Interviewer: The target is the YadA C-terminal domain-containing protein from Histophilus somni: MGGEIKIDGEKGIITVPDIKPTTPGSAVVNKNYVDGRNNELRTQLNNTDRNLRAGIAGANAAAGLTSVSMPGKSMLAISAAGYGGENAMAIGYSRMSDNGKIMLKFQGNRNSQGKMAGSVSIGYQW

The starting antibody Fv, numbered sequentially along each chain, is: VH: QVQLVESGGVVVQPGGSLRLSCAASGFTFSDFVMHWVRQAPGKGLEWVSLIFPFGDVIHYSDSVKGRFTISRDNSKNSLYLQMNSLRTEDTALYYCAKTDFLKSPFLPMDAWGQGTLVTVSS VL: QSVLTQPPSASGTPGQRVTISCSGSSAKNGAYVFNWYQHLPGTAPKLLIYSDDERPSGVPDRFSGSKSGTSASLAISGLQSEDEADYYCAALDLNIQVVFGGGTKLTVL

Folding the sequences together gives this model.
């Protein structure tokens, strides 16, 4: 498939063929190429933005989880959060030692982009 | 290898009481969240209650809260459901089920028993 | 209060792909994490999918789960006669109660 180079002096336009995978790096590109690259980048940017907003929602859901406050007791907590049109749910389990000095906490969360995250923590108080 | 065997389902009158048992084997019972789930004739599954490994975190569905009491005895690998003030709408096949909370915190029930039938009728 | 809505029935022919939907009644449905169960008559329910799209060991890969927006879906590819069963979605609500959908009876024609 060949193309042709056209020069229209009245319109001030130079038309060139679409590039191919074998086209040298020194070749001129056309508007079709630039538009295609821009559309691809916009799609990638939108997908990244949505994934990051969903991740923020997950982190906020995890941050909203309450924790046990009484020695020798446990707490099961659930939290939901949204950010920028994305959302997430987190669930956590915490247990405080009988003497009240140590707390363990586990949490897991999942967001509207289908990603999961979790954490474990240990606290010591005196 | 994992087995959950429910027992205690019988016919009882409205207002009566009944205790269900679930015997567990093939896994470390004391590590798992346990559930009761029921299915009324011609209806779908309805979650009833859960209890965490230490026995101190307990939740009930609104339909049974105040009437049913879940408990466990980790030394006997057994789960219980004490049902009081029974109503005809409590008629159902009662299953026990388990969750590994550390693997799957959103409470999927990865093993179930075959169920025990409770019939509440005059 | 939380309600998960499933179609009451679905059908397909052997080899076909069938999907079963599950949706909640509120805007917070996008935060729910869905589990799926298969219930063959006369047997115990079986966990089919957990955490929206994870398969337990022993579940064939022709079963898959997905979530899009506020809806979850169970897909069964390569439909077989033994797939004829009731299918339930479930989720944990904000009152720390497990909620089941109404169930979908799948018929293999």
């Amino acid at each position: 498939m060949g193309g042709e180079i056209k020069i229209d002096g009245e319109k001030g336009i130079i038309t060139v063929p679409d590039i191919k995978p074998t086209t040298p790096g020194s070749a001129v590109v056309n508007k079709n190429y630039v538009d295609g690259r821009n559309n691809e980048l916009r799609t990638q940017l939108n997908n990244t933005d949505r994934n990051l907003r969903a991740g923020i929602a997950g982190a906020n859901a995890a941050a909203g989880l309450t924790s046990v406050s009484m020695p020798g007791k446990s707490m099961l907590a659930i939290s939901a959060a949204g950010y920028g049109g994305e959302n997430a749910m987190a669930i956590g389990y915490s247990r405080m030692s009988d003497n009240g000095k140590i707390m363990l906490k586990f949490q897991g969360n999942r967001n509207s982009q289908g990603k999961m995250a979790g954490s474990v923590s240990i606290g010591y108080q005196w | 290898q994992v087995q959950l065997v429910e027992s205690g389902g019988v016919v009882v009158q409205p207002g009566g009481s009944l205790r269900l048992s679930c015997a567990a084997s093939g896994f470390t019972f004391s590590d798992f969240v346990m559930h009761w789930v029921r299915q009324a004739p011609g209806k779908g599954l309805e979650w009833v209650s859960l209890i965490f490994p230490f026995g101190d975190v307990i939740h009930y569905s609104d339909s049974v809260k105040g009437r049913f009491t879940i408990s466990r005895d980790n030394s006997k690998n057994s789960l219980y459901l004490q049902m009081n003030s029974l109503r005809t709408e409590d008629t159902a096949l009662y299953y026990c089920a388990k969750t590994d909370f550390l693997k799957s915190p959103f409470l999927p029930m990865d093993a179930w028993g075959q169920g025990t039938l409770v019939t509440v009728s005059s | 209060q939380s309600v998960l809505t499933q179609p009451p029935s679905a059908s397909g022919t052997p080899g076909q792909r069938v999907t079963i939907s599950c949706s909640g009644s509120s805007a917070k449905n996008g935060a729910y994490v869905f589990n799926w169960y298969q219930h063959l008559p006369g047997t115990a329910p079986k966990l089919l999918i957990y955490s929206d799209d994870e398969r337990p060991s022993g579940v064939p890969d022709r079963f898959s789960g997905s979530k899009s927006g506020t809806s979850a879906s169970l897909a069964i590819s390569g439909l077989q006669s033994e797939d004829e069963a009731d299918y339930y979605c479930a989720a944990l609500d904000l009152n720390i109660q497990v909620v089941f959908g109404g169930g979908t009876k799948l018929t293999v024609l």

Designer: Every structure here, and every verdict on whether binding rises, falls or holds, is computed rather than measured.

Interviewer: The first candidate pairs heavy-chain D56→T and F106→G. D56 hydrogen-bonds to target S74 and forms a salt bridge with R95; F106 rests against target M89, I91, G108 and N109. Would it bind better or worse than the starting design, our reference?

Designer: Worse, by prediction. No reliable pose emerges, but losing a charge pair and a large hydrophobic ring could each be costly.

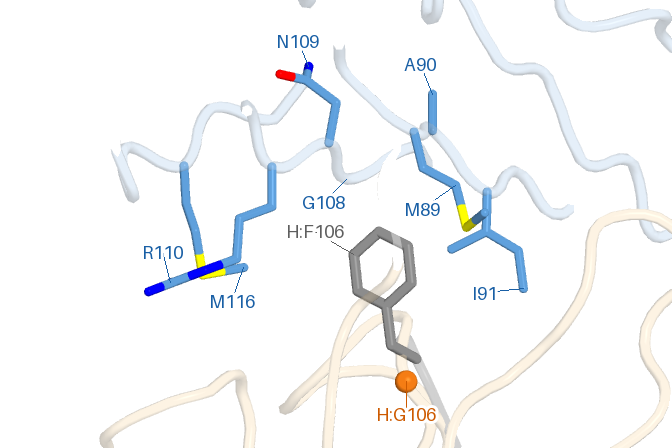
Heavy-chain F106→G near target M89, I91 and N109, overlaid on the reference pose, with the old side chain gray, the new orange and the target blue. These views use one predicted model apiece and draw its polar contacts as dashes; the text goes by what most predictions agree on, which may be fewer bonds.

Interviewer: Next come heavy-chain V57→L and light-chain S51→G and D52→N. V57 touches target S74 and L76, while S51's backbone and D52's charge hold target R110. Is binding expected to hold, grow or fall?

Designer: It likely falls, and the placement is uncertain. Asparagine cannot keep the salt bridge, which may contribute.

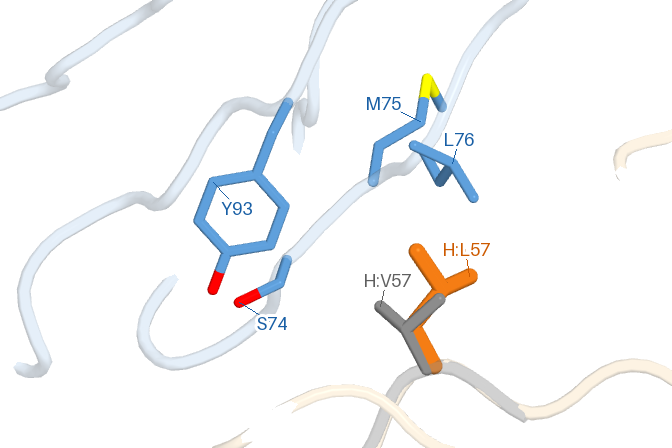
Heavy-chain V57→L by target S74 and L76, overlaid on the reference pose.

Interviewer: Light-chain G30 grazes target N87 and S112, and light-chain V33 lies against target R110. Will G30→Y with V33→Y engage the target more strongly?

Designer: No, less strongly, the prediction says. There is no dependable pose to inspect, though two tyrosines may crowd CDR-L1.

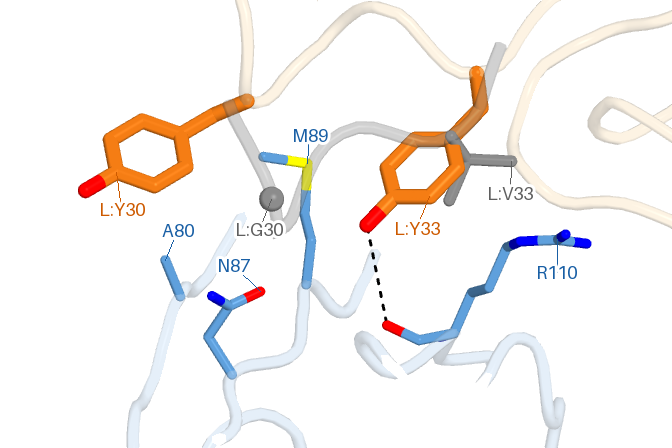
Light-chain V33→Y and G30→Y with target N87, M89 and R110.

Interviewer: Take heavy-chain F101→I and L102→P with light-chain A31→L. F101 covers target L76, I91 and Y93, and L102 meets target F106. A31 touches target A88 and M89, its backbone bonding to N87. Does binding stay intact?

Designer: No, it is predicted to suffer, and the new contacts are unresolved. Isoleucine offers less surface than phenylalanine, and proline might distort CDR-H3.

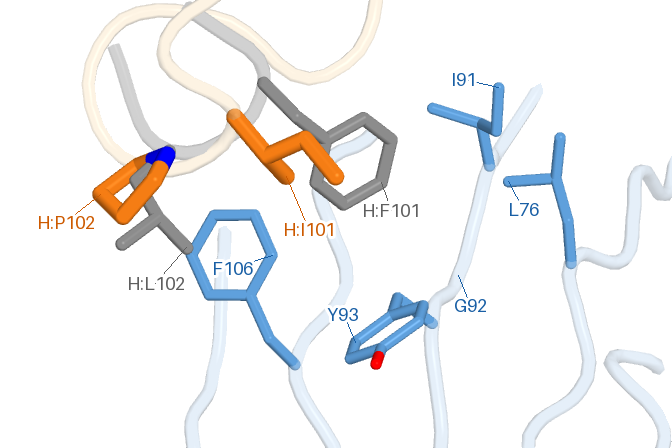
Heavy-chain F101→I and L102→P with target L76, I91, Y93 and F106.

Interviewer: After heavy-chain L102→K and light-chain D52→T, which alter the partners of target F106 and R110 respectively, does binding go down?

Designer: Yes, computed binding drops, with no trustworthy pose. Plausibly lysine suits an aromatic neighbour less than leucine does, and threonine cannot balance arginine's charge.

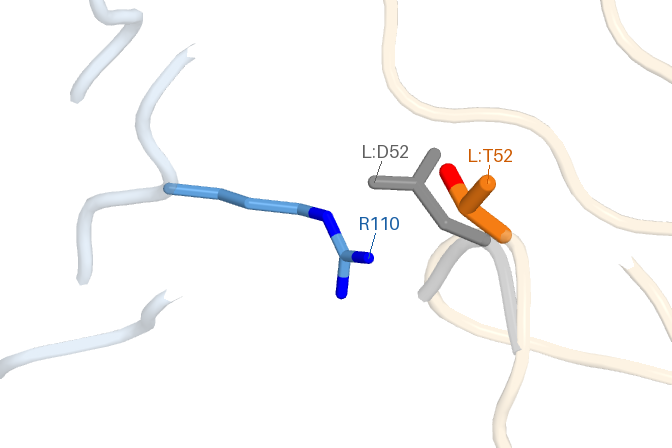
Light-chain D52→T beside target R110.

Interviewer: Heavy-chain P105 only brushes target I91 and G108; light-chain Y32 leans on target M89. Is binding better with P105→I and Y32→H?

Designer: No, it is modelled as worse. Histidine may be a poorer cover for methionine, but without a settled pose that is a guess.

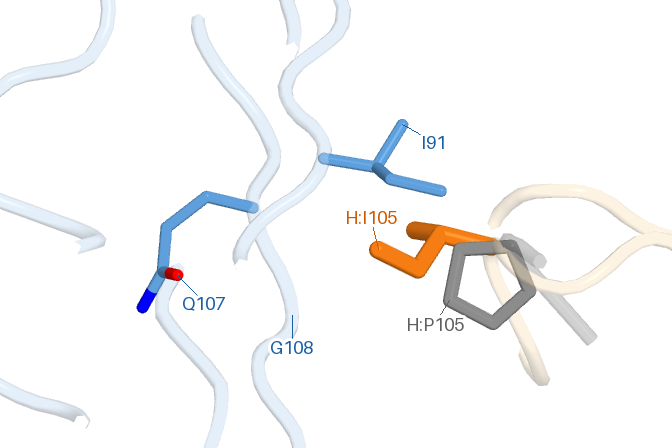
Heavy-chain P105→I near target I91, Q107 and G108.

Interviewer: Now light-chain G30→A, S51→T and L92→H. G30 skims target N87 and S112, S51's backbone bonds to target R110, and L92 sits against target I78 and I91. Better or worse than the reference?

Designer: Predicted worse, with the geometry in doubt. A polar histidine against two isoleucines is one suspect.

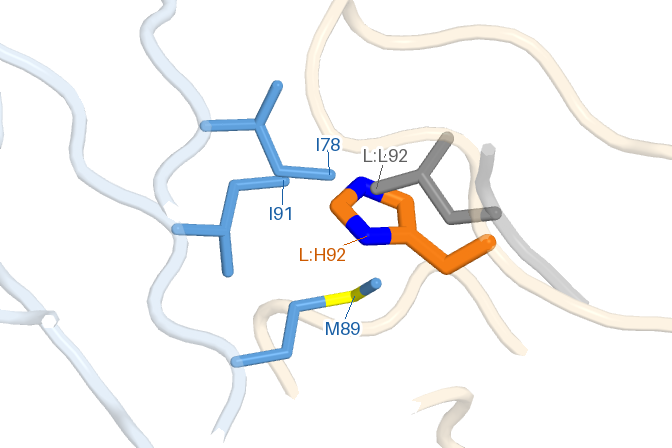
Light-chain L92→H by target I78 and I91, overlaid on the reference pose.

Interviewer: Light-chain L92→F changes that same contact with target I78 and I91, alongside light-chain N95→S, where there is no steady contact. Should we expect a gain, a loss or neither?

Designer: Likely a loss. No firm pose explains it, but phenylalanine is hydrophobic too, so shape may matter here.

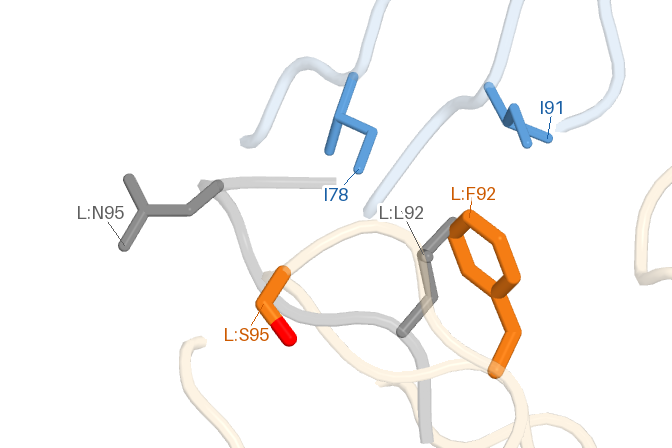
Light-chain L92→F and N95→S with target I78 and I91.

Interviewer: Consider heavy-chain F106→W with light-chain Y32→R and L94→Y. F106 lies over target M89, I91, G108 and N109, Y32 touches target M89, and L94 target I78. Will the antibody engage more strongly?

Designer: No, less strongly in the model, which cannot place it securely. Added bulk, or a positive charge at a hydrophobic contact, could be responsible.

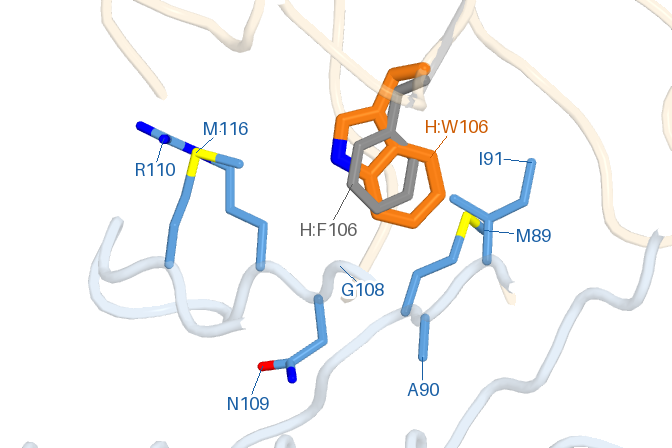
Heavy-chain F106→W near target M89, I91 and N109, overlaid on the reference pose.

Interviewer: What of heavy-chain P105→F and L107→F with light-chain A31→F? P105 grazes target I91 and G108, L107 has no steady partner, and A31 meets target N87, A88 and M89. Is binding preserved?

Designer: Yes, and predicted to improve, so this becomes the reference. Heavy-chain F105 contacts target I91, Q107 and G108, and heavy-chain F107 reaches target L76 and I91. Light-chain F31 gives up the backbone bond and touches target N111 and S112.

Heavy-chain D56 also gains a hydrogen bond to target Y93, while light-chain L92 loses target I91. The rings probably cover underused strand surface, though none can be credited alone.

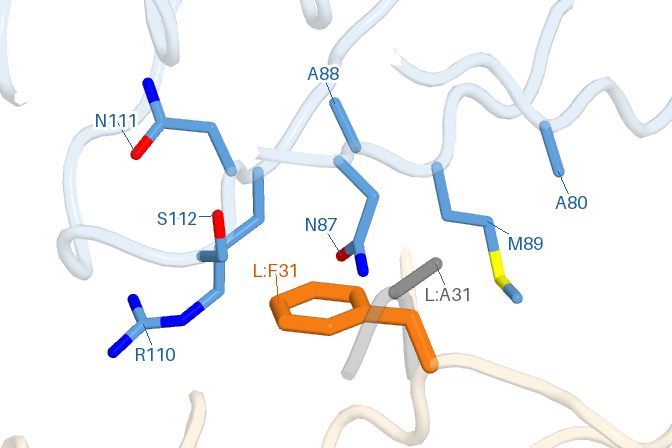
Light-chain A31→F with target N87, M89, N111 and S112.

Interviewer: Light-chain V33 rests on target R110, to which light-chain S51 bonds through its backbone. After V33→I and S51→L, does binding go down?

Designer: No, predicted binding rises greatly, and both mutations join the reference. I33 touches target M89 as well as R110. L51 keeps the backbone bond and adds packing against target R110 and M116. Light-chain K67's positive charge is also no longer near that arginine. Arginine has a hydrocarbon stem, which these modestly larger aliphatic side chains may help bury.

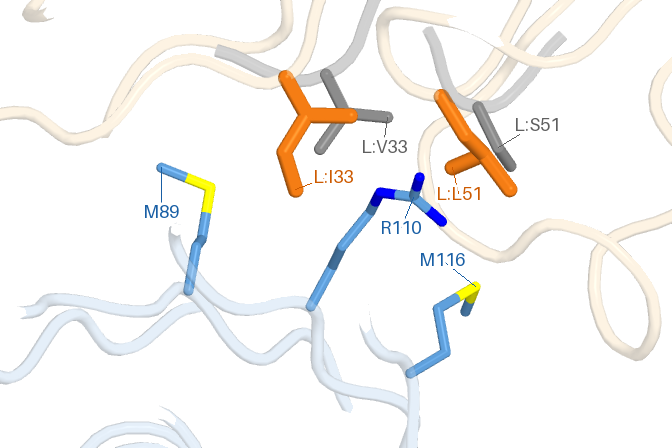
Light-chain S51→L and V33→I with target M89, R110 and M116.

Interviewer: Heavy-chain F54 now just skims target Y93, heavy-chain F106 spans target M89, A90, I91, N109 and M116, and light-chain D52 pairs with target R110. Is binding better with F54→V, F106→E and D52→Y?

Designer: No, it is computed to be far worse, with no credible pose. Putting a charge on a largely hydrophobic patch while removing a salt bridge probably hurts.

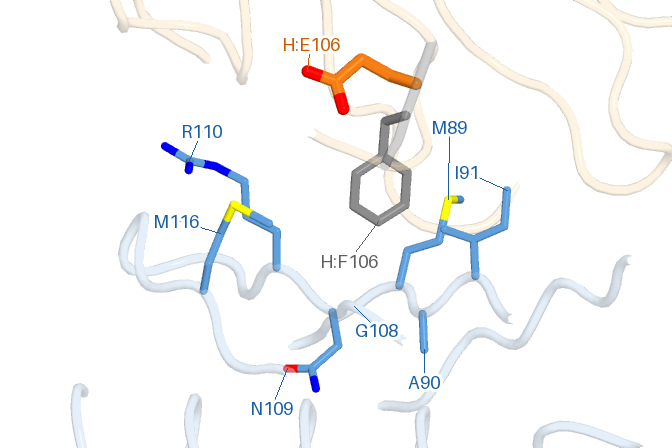
Heavy-chain F106→E near target M89, I91 and M116, overlaid on the reference pose.

Interviewer: Then heavy-chain S104→T with light-chain L92→I and I96→L. S104 brushes target M116, L92 touches target I78, and I96 touches target L76, A77 and I78. Would this bind better or worse?

Designer: Better, by prediction, and it becomes the reference. T104 still only brushes target M116, I92 switches to target I91, and L96 keeps target L76 and I78. Heavy-chain F105 trades target I91 for target F106, and heavy-chain F106 reaches target R110. Altered branching may refine the fit, though the contacts do not clearly explain the gain.

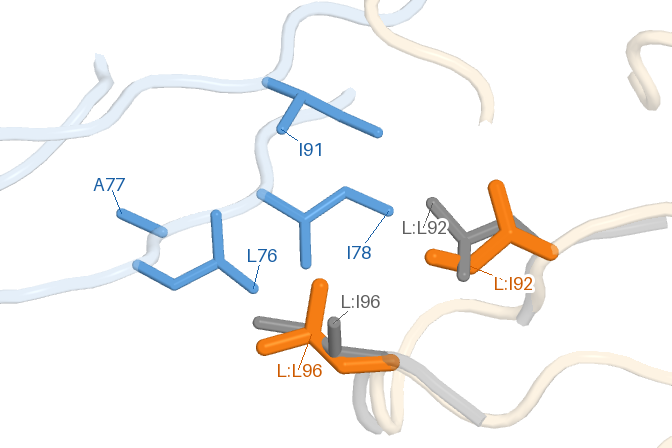
Light-chain I96→L and L92→I with target L76, I78 and I91.

Interviewer: Try heavy-chain F105→I and F106→V with light-chain L51→Y. F105 covers target F106, Q107, G108 and M116; heavy-chain F106 covers target M89, I91, N109, R110 and M116; L51 holds target R110. Is binding expected to hold, grow or fall?

Designer: It likely falls sharply, and no convincing pose remains. Smaller branched side chains probably cannot replace the rings' coverage, and tyrosine may fit poorly beside the arginine.

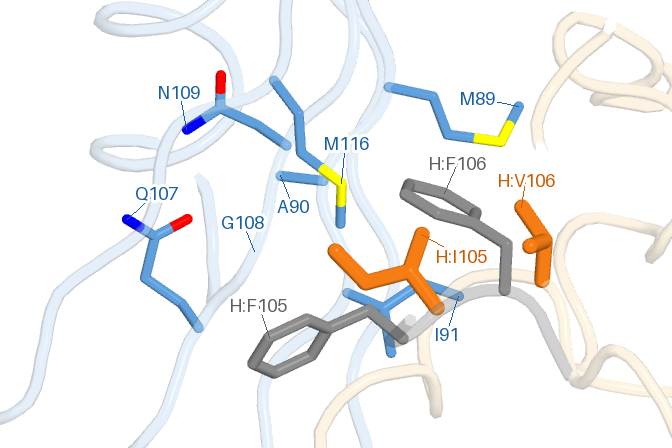
Heavy-chain F106→V and F105→I near target M89, I91 and Q107, overlaid on the reference pose.

Interviewer: Which design is best overall?

Designer: The one carrying heavy-chain S104→T, P105→F and L107→F with light-chain A31→F, V33→I, S51→L, L92→I and I96→L. It is predicted to bind far better than the start, with moderate confidence in its interface: VH: QVQLVESGGVVVQPGGSLRLSCAASGFTFSDFVMHWVRQAPGKGLEWVSLIFPFGDVIHYSDSVKGRFTISRDNSKNSLYLQMNSLRTEDTALYYCAKTDFLKTFFFPMDAWGQGTLVTVSS VL: QSVLTQPPSASGTPGQRVTISCSGSSAKNGFYIFNWYQHLPGTAPKLLIYLDDERPSGVPDRFSGSKSGTSASLAISGLQSEDEADYYCAAIDLNLQVVFGGGTKLTVL

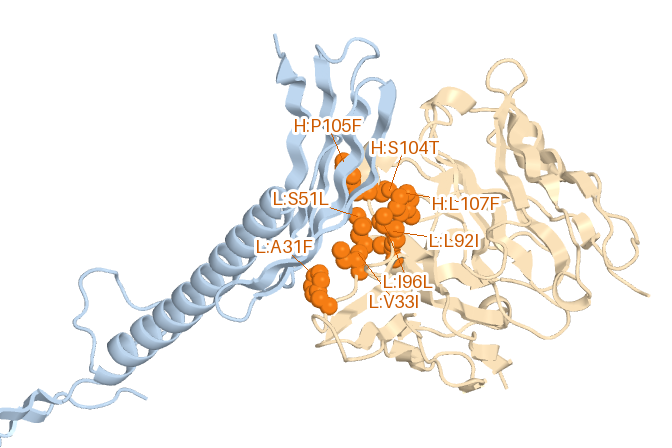
The final complex, target pale blue and binder pale orange, with mutated side chains as orange spheres.

Interviewer: What does this target want from a binder?

Designer: The predictions favor hydrophobic cover over target L76, I78, M89, I91, Y93 and F106. That means phenylalanines at heavy-chain 52, 101 and 105–107 and light-chain 31, with aliphatic side chains at heavy-chain 57 and 102 and light-chain 92, 94 and 96.

They also favor acidic partners for the arginines: heavy-chain D56 for target R95, and light-chain D52 and D53 for target R110, flanked by light-chain I33 and L51.

They disfavor removing those charges, replacing heavy-chain F106, putting charges on hydrophobic contacts, and rings at light-chain 33, 51 or 92. Every candidate combines mutations, so each preference is an inference.